# A nanobody against the helical face of a nucleotidyltransferase

How does a binder cover a surface where large aromatic rings alternate with polar and charged side chains? Rings offer nonpolar area to bury, but each polar group buried beside them loses water and needs a replacement partner. This is the problem posed by our target, a polymerase beta nucleotidyltransferase domain-containing protein from an unclassified member of the Parcubacteria group.

Target sequence: MAKKISKKVRNIVKEYVSELKNDIDIDRVIVFGSQVNGKASSASDIDVAIVSDFFDSNKYNYSYLFQKLWKVKNSNIDPVGYSPRDYRAKTPSPLLSEIRQNGLELA

Starting nanobody: DVQLVESGGGVVQPGGSLRLSCVASGYTGGGIEWGWYRQAPGKEREKVAHILLNGDTLYADSAKGRFTISRDESKNTVYLQMNSLRPEDTAAYYCRAFYLDPPPYYWGQGTLVTVSS

The predicted pose of the binder on its target:
């Protein structure tokens, strides 16, 4: 079936991404997990992968994703970060495989 | 297998205190960031507190001055000390563990806090 997310989810993700873009360059934004596979409930988290060179030189920059999450009202976002190199890994983890195969990339 | 188990919830009177605990088992990697969240009936889950890798803390406005997040790295445990409790603090409380290397972040099963006369 077509990969689709609700307008509400898309707007929530855009608000968060807008906050991140104030400080970092983002290469790709991918929504994945239950919001994309049609199994989301009202309690489901919004899984978002952020691909950015920001994660190349310091993997501890993941704390940044959580610091910026506290700038937006919606607490349902589950962010994960990848450098472009890690995103393109030849032997992806199960999570990365799910993101690459089944995720919905946002513009 | 990483598992998160919350404890410490219960029924308390307004103005009372509770200390929540959350223990992570099955994890042997590096640092963990922790968060506490809550969900009242009919409401969306909301952030309560977060402790960063460096030990710095973040709080929702509703929690500042009343709640304190802390951790014991030797026990893979995060705590939430809740003081001056109010009826609007009634909710299921959930911990989360955030690891630097994927795999997915984890939720606990929740512990219920009821503040009522």
């Amino acid at each position: 079936m077509a990969k689709k997310i609700s307008k509400k989810v898309r707007n929530i993700v855009k608000e968060y991404v807008s906050e991140l873009k104030n400080d970092i360059d983002i290469d790709r934004v991918i929504v994945f997990g239950s919001q994309v596979n049609g199994k989301a409930s009202s309690a489901s988290d919004i899984d978002v992968a952020i691909v950015s060179d920001f994660f190349d030189s310091n993997k501890y920059n993941y704390s940044y994703l959580f610091q910026k999450l506290w700038k937006v009202k919606n607490s349902n976002i589950d962010p994960v970060g990848y450098s472009p190199r890690d995103y393109r890994a030849k032997t992806p983890s199960p999570l990365l495989s799910e993101i690459r195969q089944n995720g919905l990339e946002l513009a | 297998d990483v598992q998160l188990v919350e404890s410490g919830g219960g029924v308390v009177q307004p103005g009372g205190s509770l200390r929540l605990s959350c223990v992570a088992s099955g994890y042997t990697g590096g640092g963990i960031e922790w968060g506490w969240y809550r969900q009242a009936p009919g409401k969306e889950r909301e952030k309560v507190a977060h402790i960063l890798l460096n030990g710095d803390t973040l709080y929702a406005d509703s929690a500042k001055g009343r709640f304190t997040i802390s951790r014991d790295e030797s026990k893979n445990t995060v705590y939430l000390q809740m003081n001056s409790l109010r009826p609007e603090d009634t909710a299921a409380y959930y911990c989360r563990a955030f690891y630097l290397d994927p795999p997915p972040y984890y939720w606990g099963q929740g512990t219920l806090v009821t503040v009522s006369s």

Numbering runs sequentially along each chain, without an antibody scheme. All structures and outcomes here are computed, and none has been confirmed by experiment.

The target presents a helical stretch carrying K59, Y60, Y62, S63, F66, Q67 and W70, beside a strand running from D78 to Y82. Each variant makes two edits to the nanobody and is compared with the incumbent, the best design so far.

## CDR1 and CDR2 along the helix

The E33Q and P102L variant is predicted to bind about as well as the starting design. In CDR1, E33 hydrogen-bonds to target S63 and rests against it. Glutamine keeps the bond, suggesting that it needs no negative charge. Position 102, in CDR3, has no steady contact as either residue.

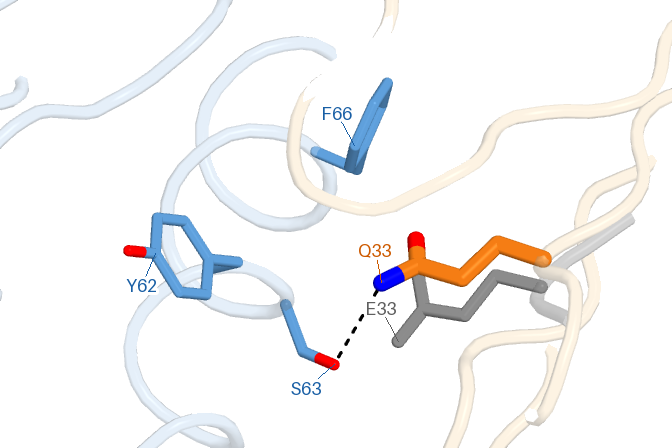
E33Q near target Y62, S63 and F66, with the old side chain gray, the new one orange and target residues blue. Only one of the repeated predictions is pictured each time, with dashes for its possible hydrogen bonds; some don't hold up in repeat predictions, and the text doesn't count them.

With L52H and L58R, both in CDR2, modelled binding is probably indistinguishable from the incumbent's. L52 lies on target S63 and Q67, whereas histidine touches F66 and Q67. Arginine takes over L58's contact with target W70, plausibly because its long stem can also lie against a ring.

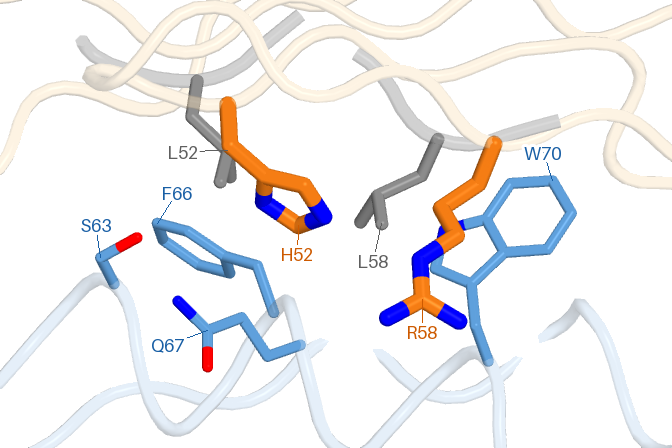
L52H and L58R with target S63, F66, Q67 and W70.

L58Y with D101E, set against the incumbent, is predicted to be equivalent. Tyrosine also rests on target W70. In CDR3, the longer glutamate loses D101's salt bridge to target K59, and binder L100 slips off target Y62. The salt bridge appears dispensable, at least in this pairing.

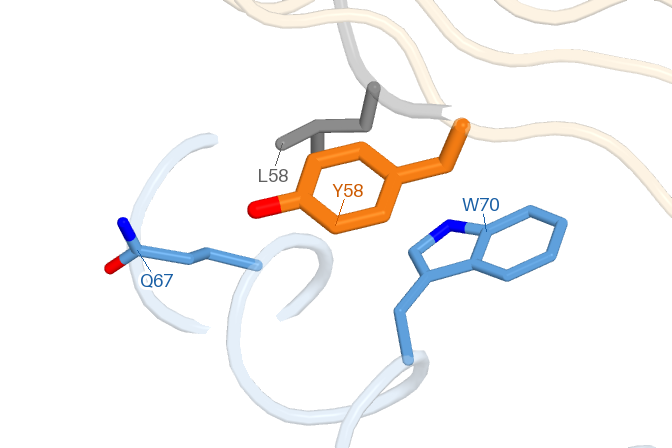
L58Y with target Q67 and W70.

## CDR3 between helix and strand

The computed effect of L100T and Y105V is neutral. L100 lies against target Y60 and Y62, while threonine only grazes Y60. Y105 contacts target F66 and P79 and hydrogen-bonds to the P79 backbone, whereas valine holds no steady contact. The contacts do not explain why these losses cost so little.

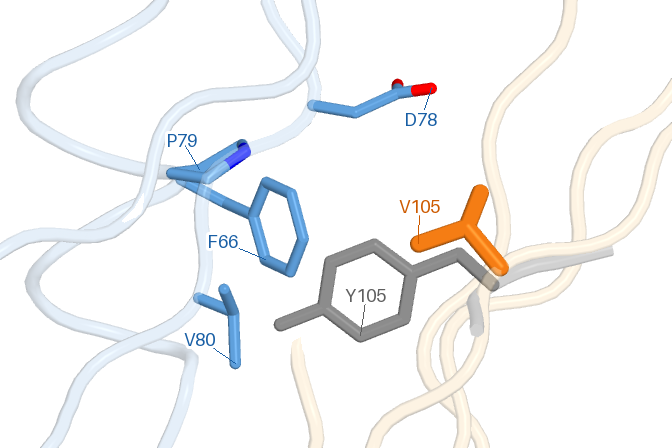
Y105V with target F66, D78, P79 and V80.

For L52Q with L100W, predicted binding is about unchanged, but the result is doubtful. The edits replace leucines on target S63 and Q67 and on Y60 and Y62, respectively. The variant cannot be placed reliably on the target, so we cannot say what either new side chain touches.

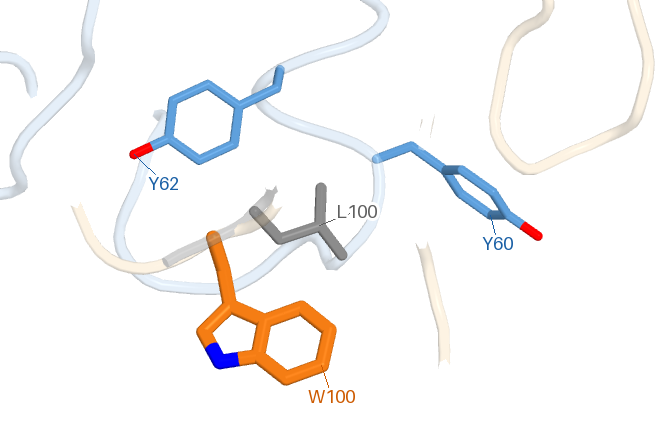
L100W, in an uncertain placement, with target Y60 and Y62.

The variant carrying Y59F in CDR2 and P103K in CDR3 is probably no tighter or looser in the model. Before and after, binder position 59 only brushes target W70, and position 103 only brushes L95. The nanobody does shift: its L53 meets target K59, N54 meets Y60, and Y105 hydrogen-bonds to D47. New contacts need not add up to an improvement.

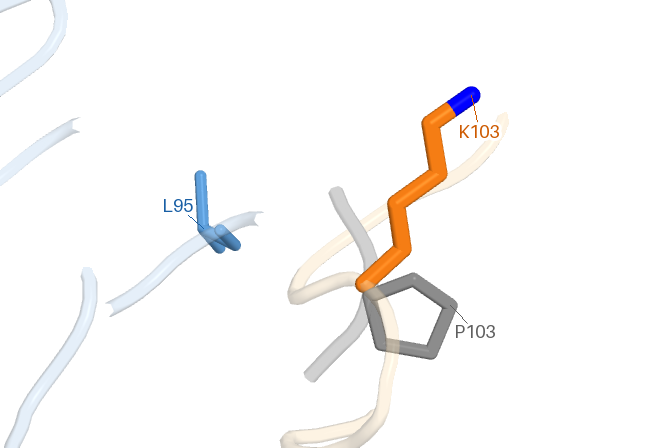
P103K with target L95.

## The patch around target F66, Q67 and W70

H50M and L52Q in CDR2 give computed binding equivalent to the incumbent's. Methionine keeps H50's contacts with target F66 and W70 and adds Q67. Glutamine gives up leucine's contact with S63 but hydrogen-bonds to Q67, amide to amide. Binder E33 also reaches target F66 while L100 loses Y62, so gains and losses may cancel.

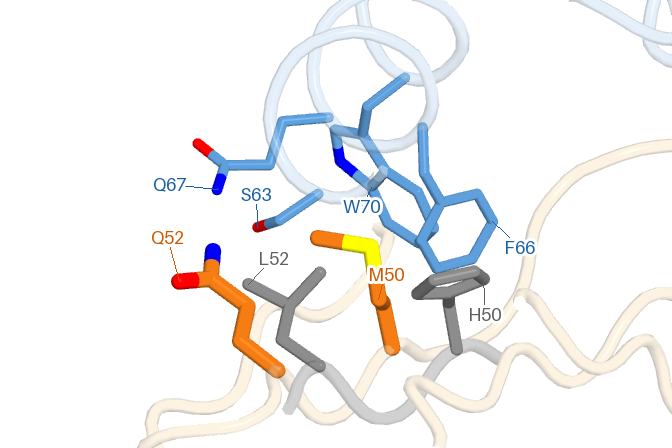
H50M and L52Q with target S63, F66, Q67 and W70.

L52F together with L58M has a neutral effect on predicted binding. Phenylalanine adds target F66 to leucine's contacts with S63 and Q67, and methionine stays on W70. Both positions seem to accept varied shapes without rewarding extra bulk.

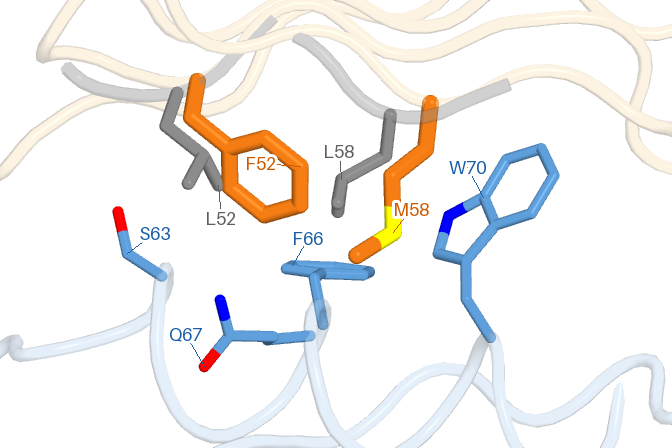
L52F and L58M with target S63, F66, Q67 and W70.

Modelled binding of the L53N and F98Y variant is essentially unchanged. In CDR2, asparagine abandons L53's contact with target Y60 and merely skims S63. In CDR3, tyrosine preserves F98's ring contact with target F66, and its hydroxyl gains no hydrogen bond to the target. The starting design is still the incumbent.

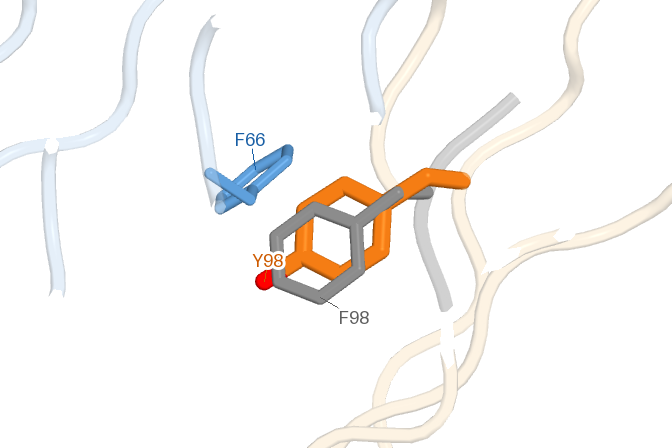
F98Y with target F66.

## The loops around target K59, Y60 and S63

I32A with L100Y is probably tighter than the incumbent, by prediction. Position 32 in CDR1 has no steady target contact before or after. At position 100, leucine's contacts with target Y60 and Y62 give way to tyrosine's with K59 and Y62. A broad ring suits both a lysine stem and another ring, but I32A could also act by reshaping its loop, so the credit cannot be divided. Both edits are carried forward.

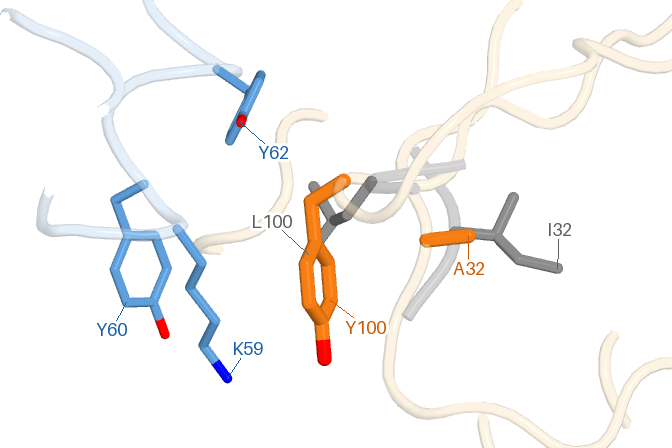
L100Y and I32A with target K59, Y60 and Y62.

D56V with P103K is predicted to be weaker than this new incumbent. Position 56 in CDR2 makes no steady contact as either residue. P103 now rests on target V80, and lysine gives that up for a faint touch on L95, although binder L52 gains target S63. Either the lost contact or a change in CDR2 shape could be responsible, and neither edit is kept.

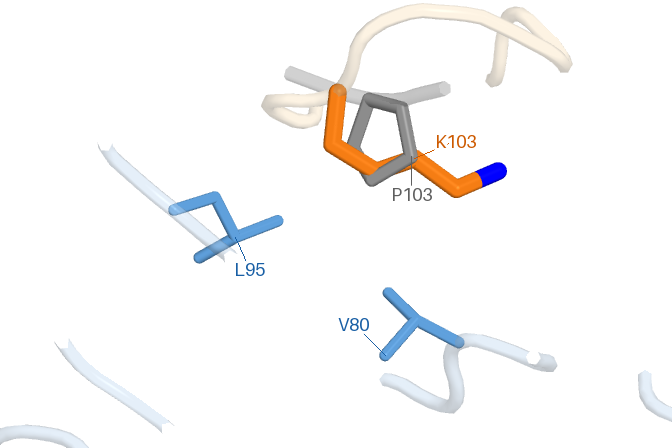
P103K with target V80 and L95.

The modelled effect of G30T and E33L, both in CDR1, is neutral. Position 30 has no steady contact either way. Leucine cannot make E33's hydrogen bond to target S63, but it lies against both S63 and F66. Elsewhere, binder E44 meets target A43, K47 meets L69, and H50 hydrogen-bonds to W70, all without a net benefit.

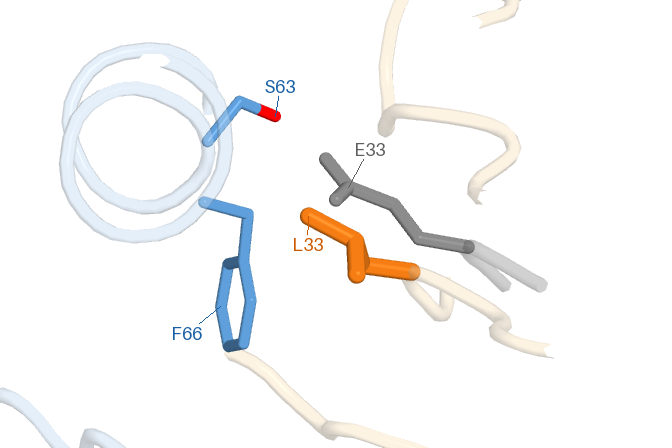
E33L with target S63 and F66.

The L53I and Y59T variant is expected to bind much as the incumbent does. Isoleucine preserves leucine's nonpolar contact with target Y60, and binder position 59 remains at the fringe of target W70. The interface hardly changes, which fits the outcome.

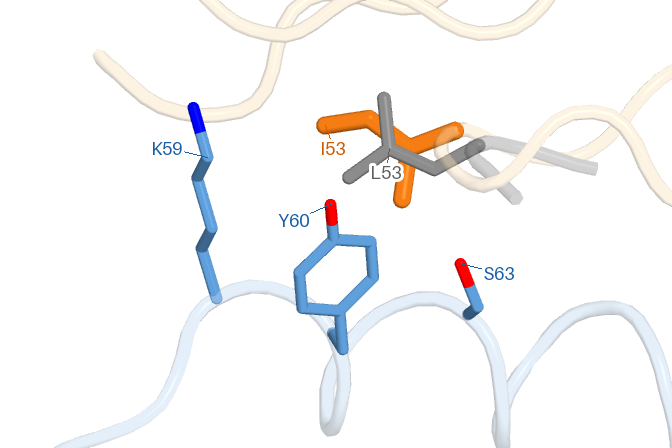
L53I with target K59, Y60 and S63.

L53P with L58Y is probably looser in the model. Proline loses L53's contact with target Y60 and only grazes S63. Tyrosine at 58 touches target Q67 as well as W70, and binder E33 gains F66. L58Y was tolerated earlier, as was losing Y60 with L53N, so proline's constraint on the CDR2 backbone is a plausible, unproven cause. The incumbent stays.

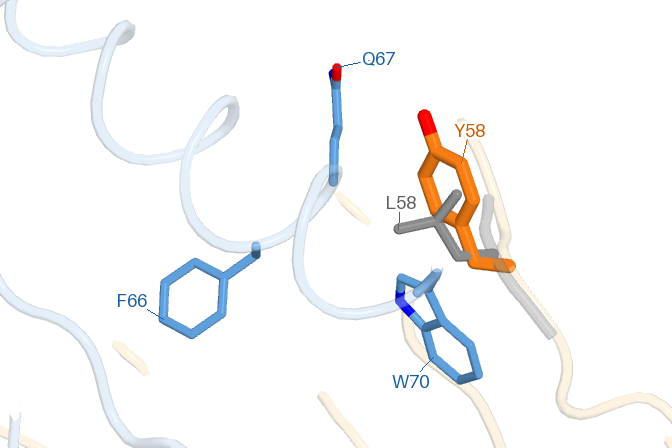
L58Y with target F66, Q67 and W70.

E33L with P104K, against the incumbent, is predicted to be far stronger. Leucine exchanges E33's hydrogen bond and contact with target S63 for contact with F66. Binder L52 gains target S63 and F66, while H50 leaves F66 and hydrogen-bonds to W70. Position 104 in CDR3 has no steady contact as proline or lysine.

Replacing a carboxylate beside a phenyl ring with leucine may lower the cost of shedding water. Yet E33L was neutral alongside G30T, so its partner edit seems to matter, perhaps through loop shape or charge. Both E33L and P104K pass into the incumbent.

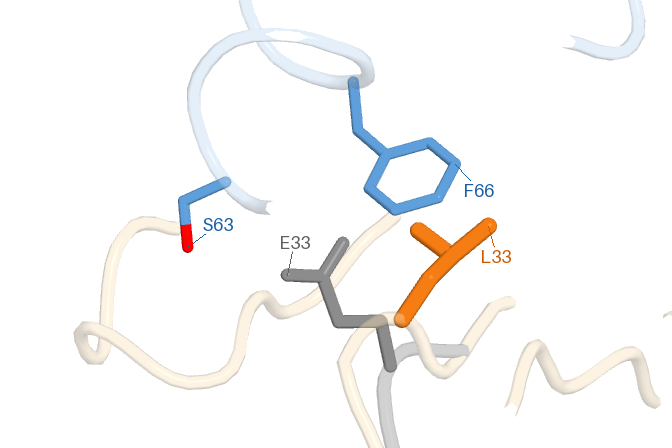
E33L with target S63 and F66.

## Target Y60 and the strand edge

The computed effect of L53F and Y105L is detrimental. Phenylalanine keeps the contacts L53 now makes with target K59 and Y60, and adds a backbone hydrogen bond to S63. Leucine at 105 retains target F66 and D78 but, being shorter and lacking a hydroxyl, loses tyrosine's contact with P79 and its bond to that backbone.

Elsewhere, binder L33, R45 and K47 gain contacts, but CDR2 loosens: L52 leaves target F66, N54 leaves S63, and D56 loses a hydrogen bond to Q67. Since Y105V was tolerated in an earlier background, the P79 bond alone may not explain the decline. Neither edit is kept.

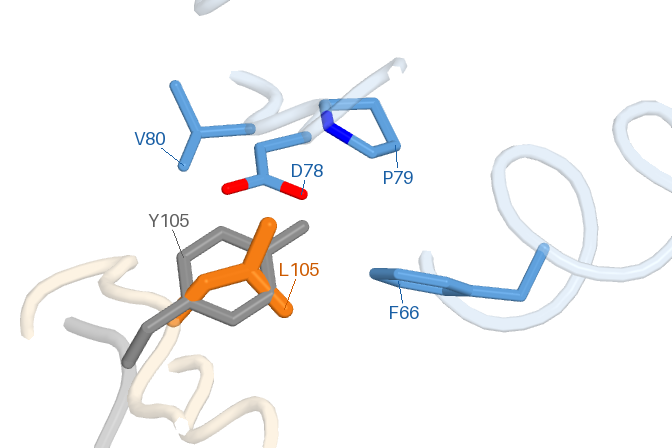
Y105L with target F66, D78, P79 and V80.

With L53I and P103K, predicted binding is improved. Isoleucine keeps target Y60 and releases K59, while neighboring binder N54 gains a hydrogen bond to target S63. P103 touches target V80 and Y82 in the incumbent, and lysine keeps only Y82. Neither edit was part of a gain earlier, and P103K was part of a loss, so the benefit probably depends on their pairing or on the altered background. Both are carried forward.

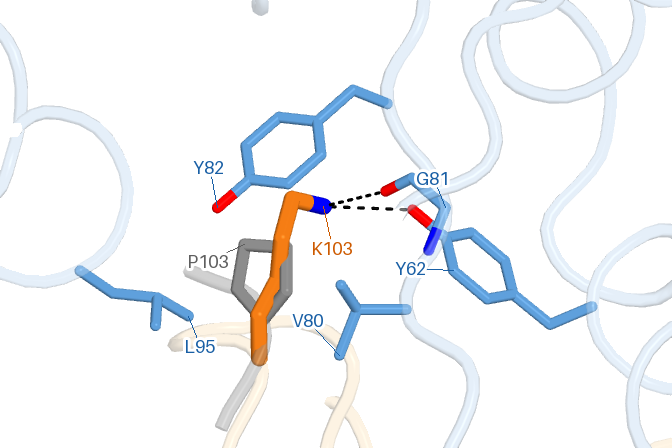
P103K with target Y62, V80, G81, Y82 and L95.

## The assembled interface

This last variant is the best overall, combining I32A, E33L, L53I, L100Y, P103K and P104K. It is predicted to bind far better than the starting nanobody, and its interface is modelled with confidence.

Final nanobody: DVQLVESGGGVVQPGGSLRLSCVASGYTGGGALWGWYRQAPGKEREKVAHILINGDTLYADSAKGRFTISRDESKNTVYLQMNSLRPEDTAAYYCRAFYYDPKKYYWGQGTLVTVSS

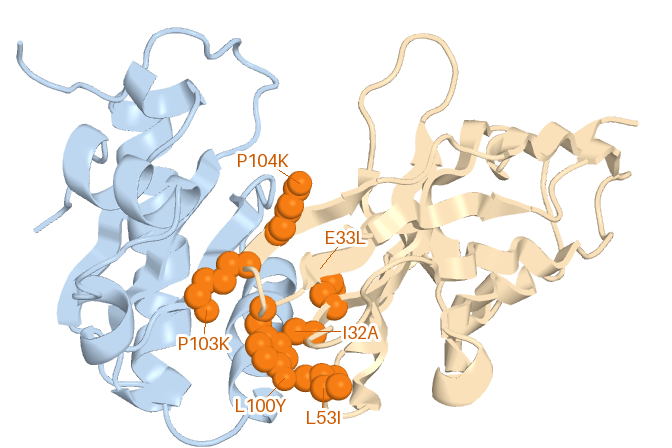
The final complex, with the target pale blue, the nanobody pale orange and side chains that differ from the start shown as orange spheres.

## What this target wants

The predictions favor a nonpolar cover over target F66, supplied by binder L33, L52, F98 and Y105. Along the same helix, they favor tyrosine at binder position 100 against target K59 and Y62, and a branched aliphatic residue at 53 against Y60. Binder K47, H50 and L58 cover target W70, and positions 50, 52 and 58 tolerated varied side chains in the starting background.

Polar groups in the final model have specific partners. Binder H50 hydrogen-bonds to target W70, N54 to S63, D56 to Q67, and Y105 to the P79 backbone, while R96 forms a salt bridge with D78. Lysines at binder positions 103 and 104 accompany predicted gains, though only K103 touches the target, at Y82.

The predictions argue against L53P with L58Y, L53F with Y105L, and D56V with P103K. Because no edit was tested alone, and the same edit can fare differently in different company, they favor keeping the final combination together.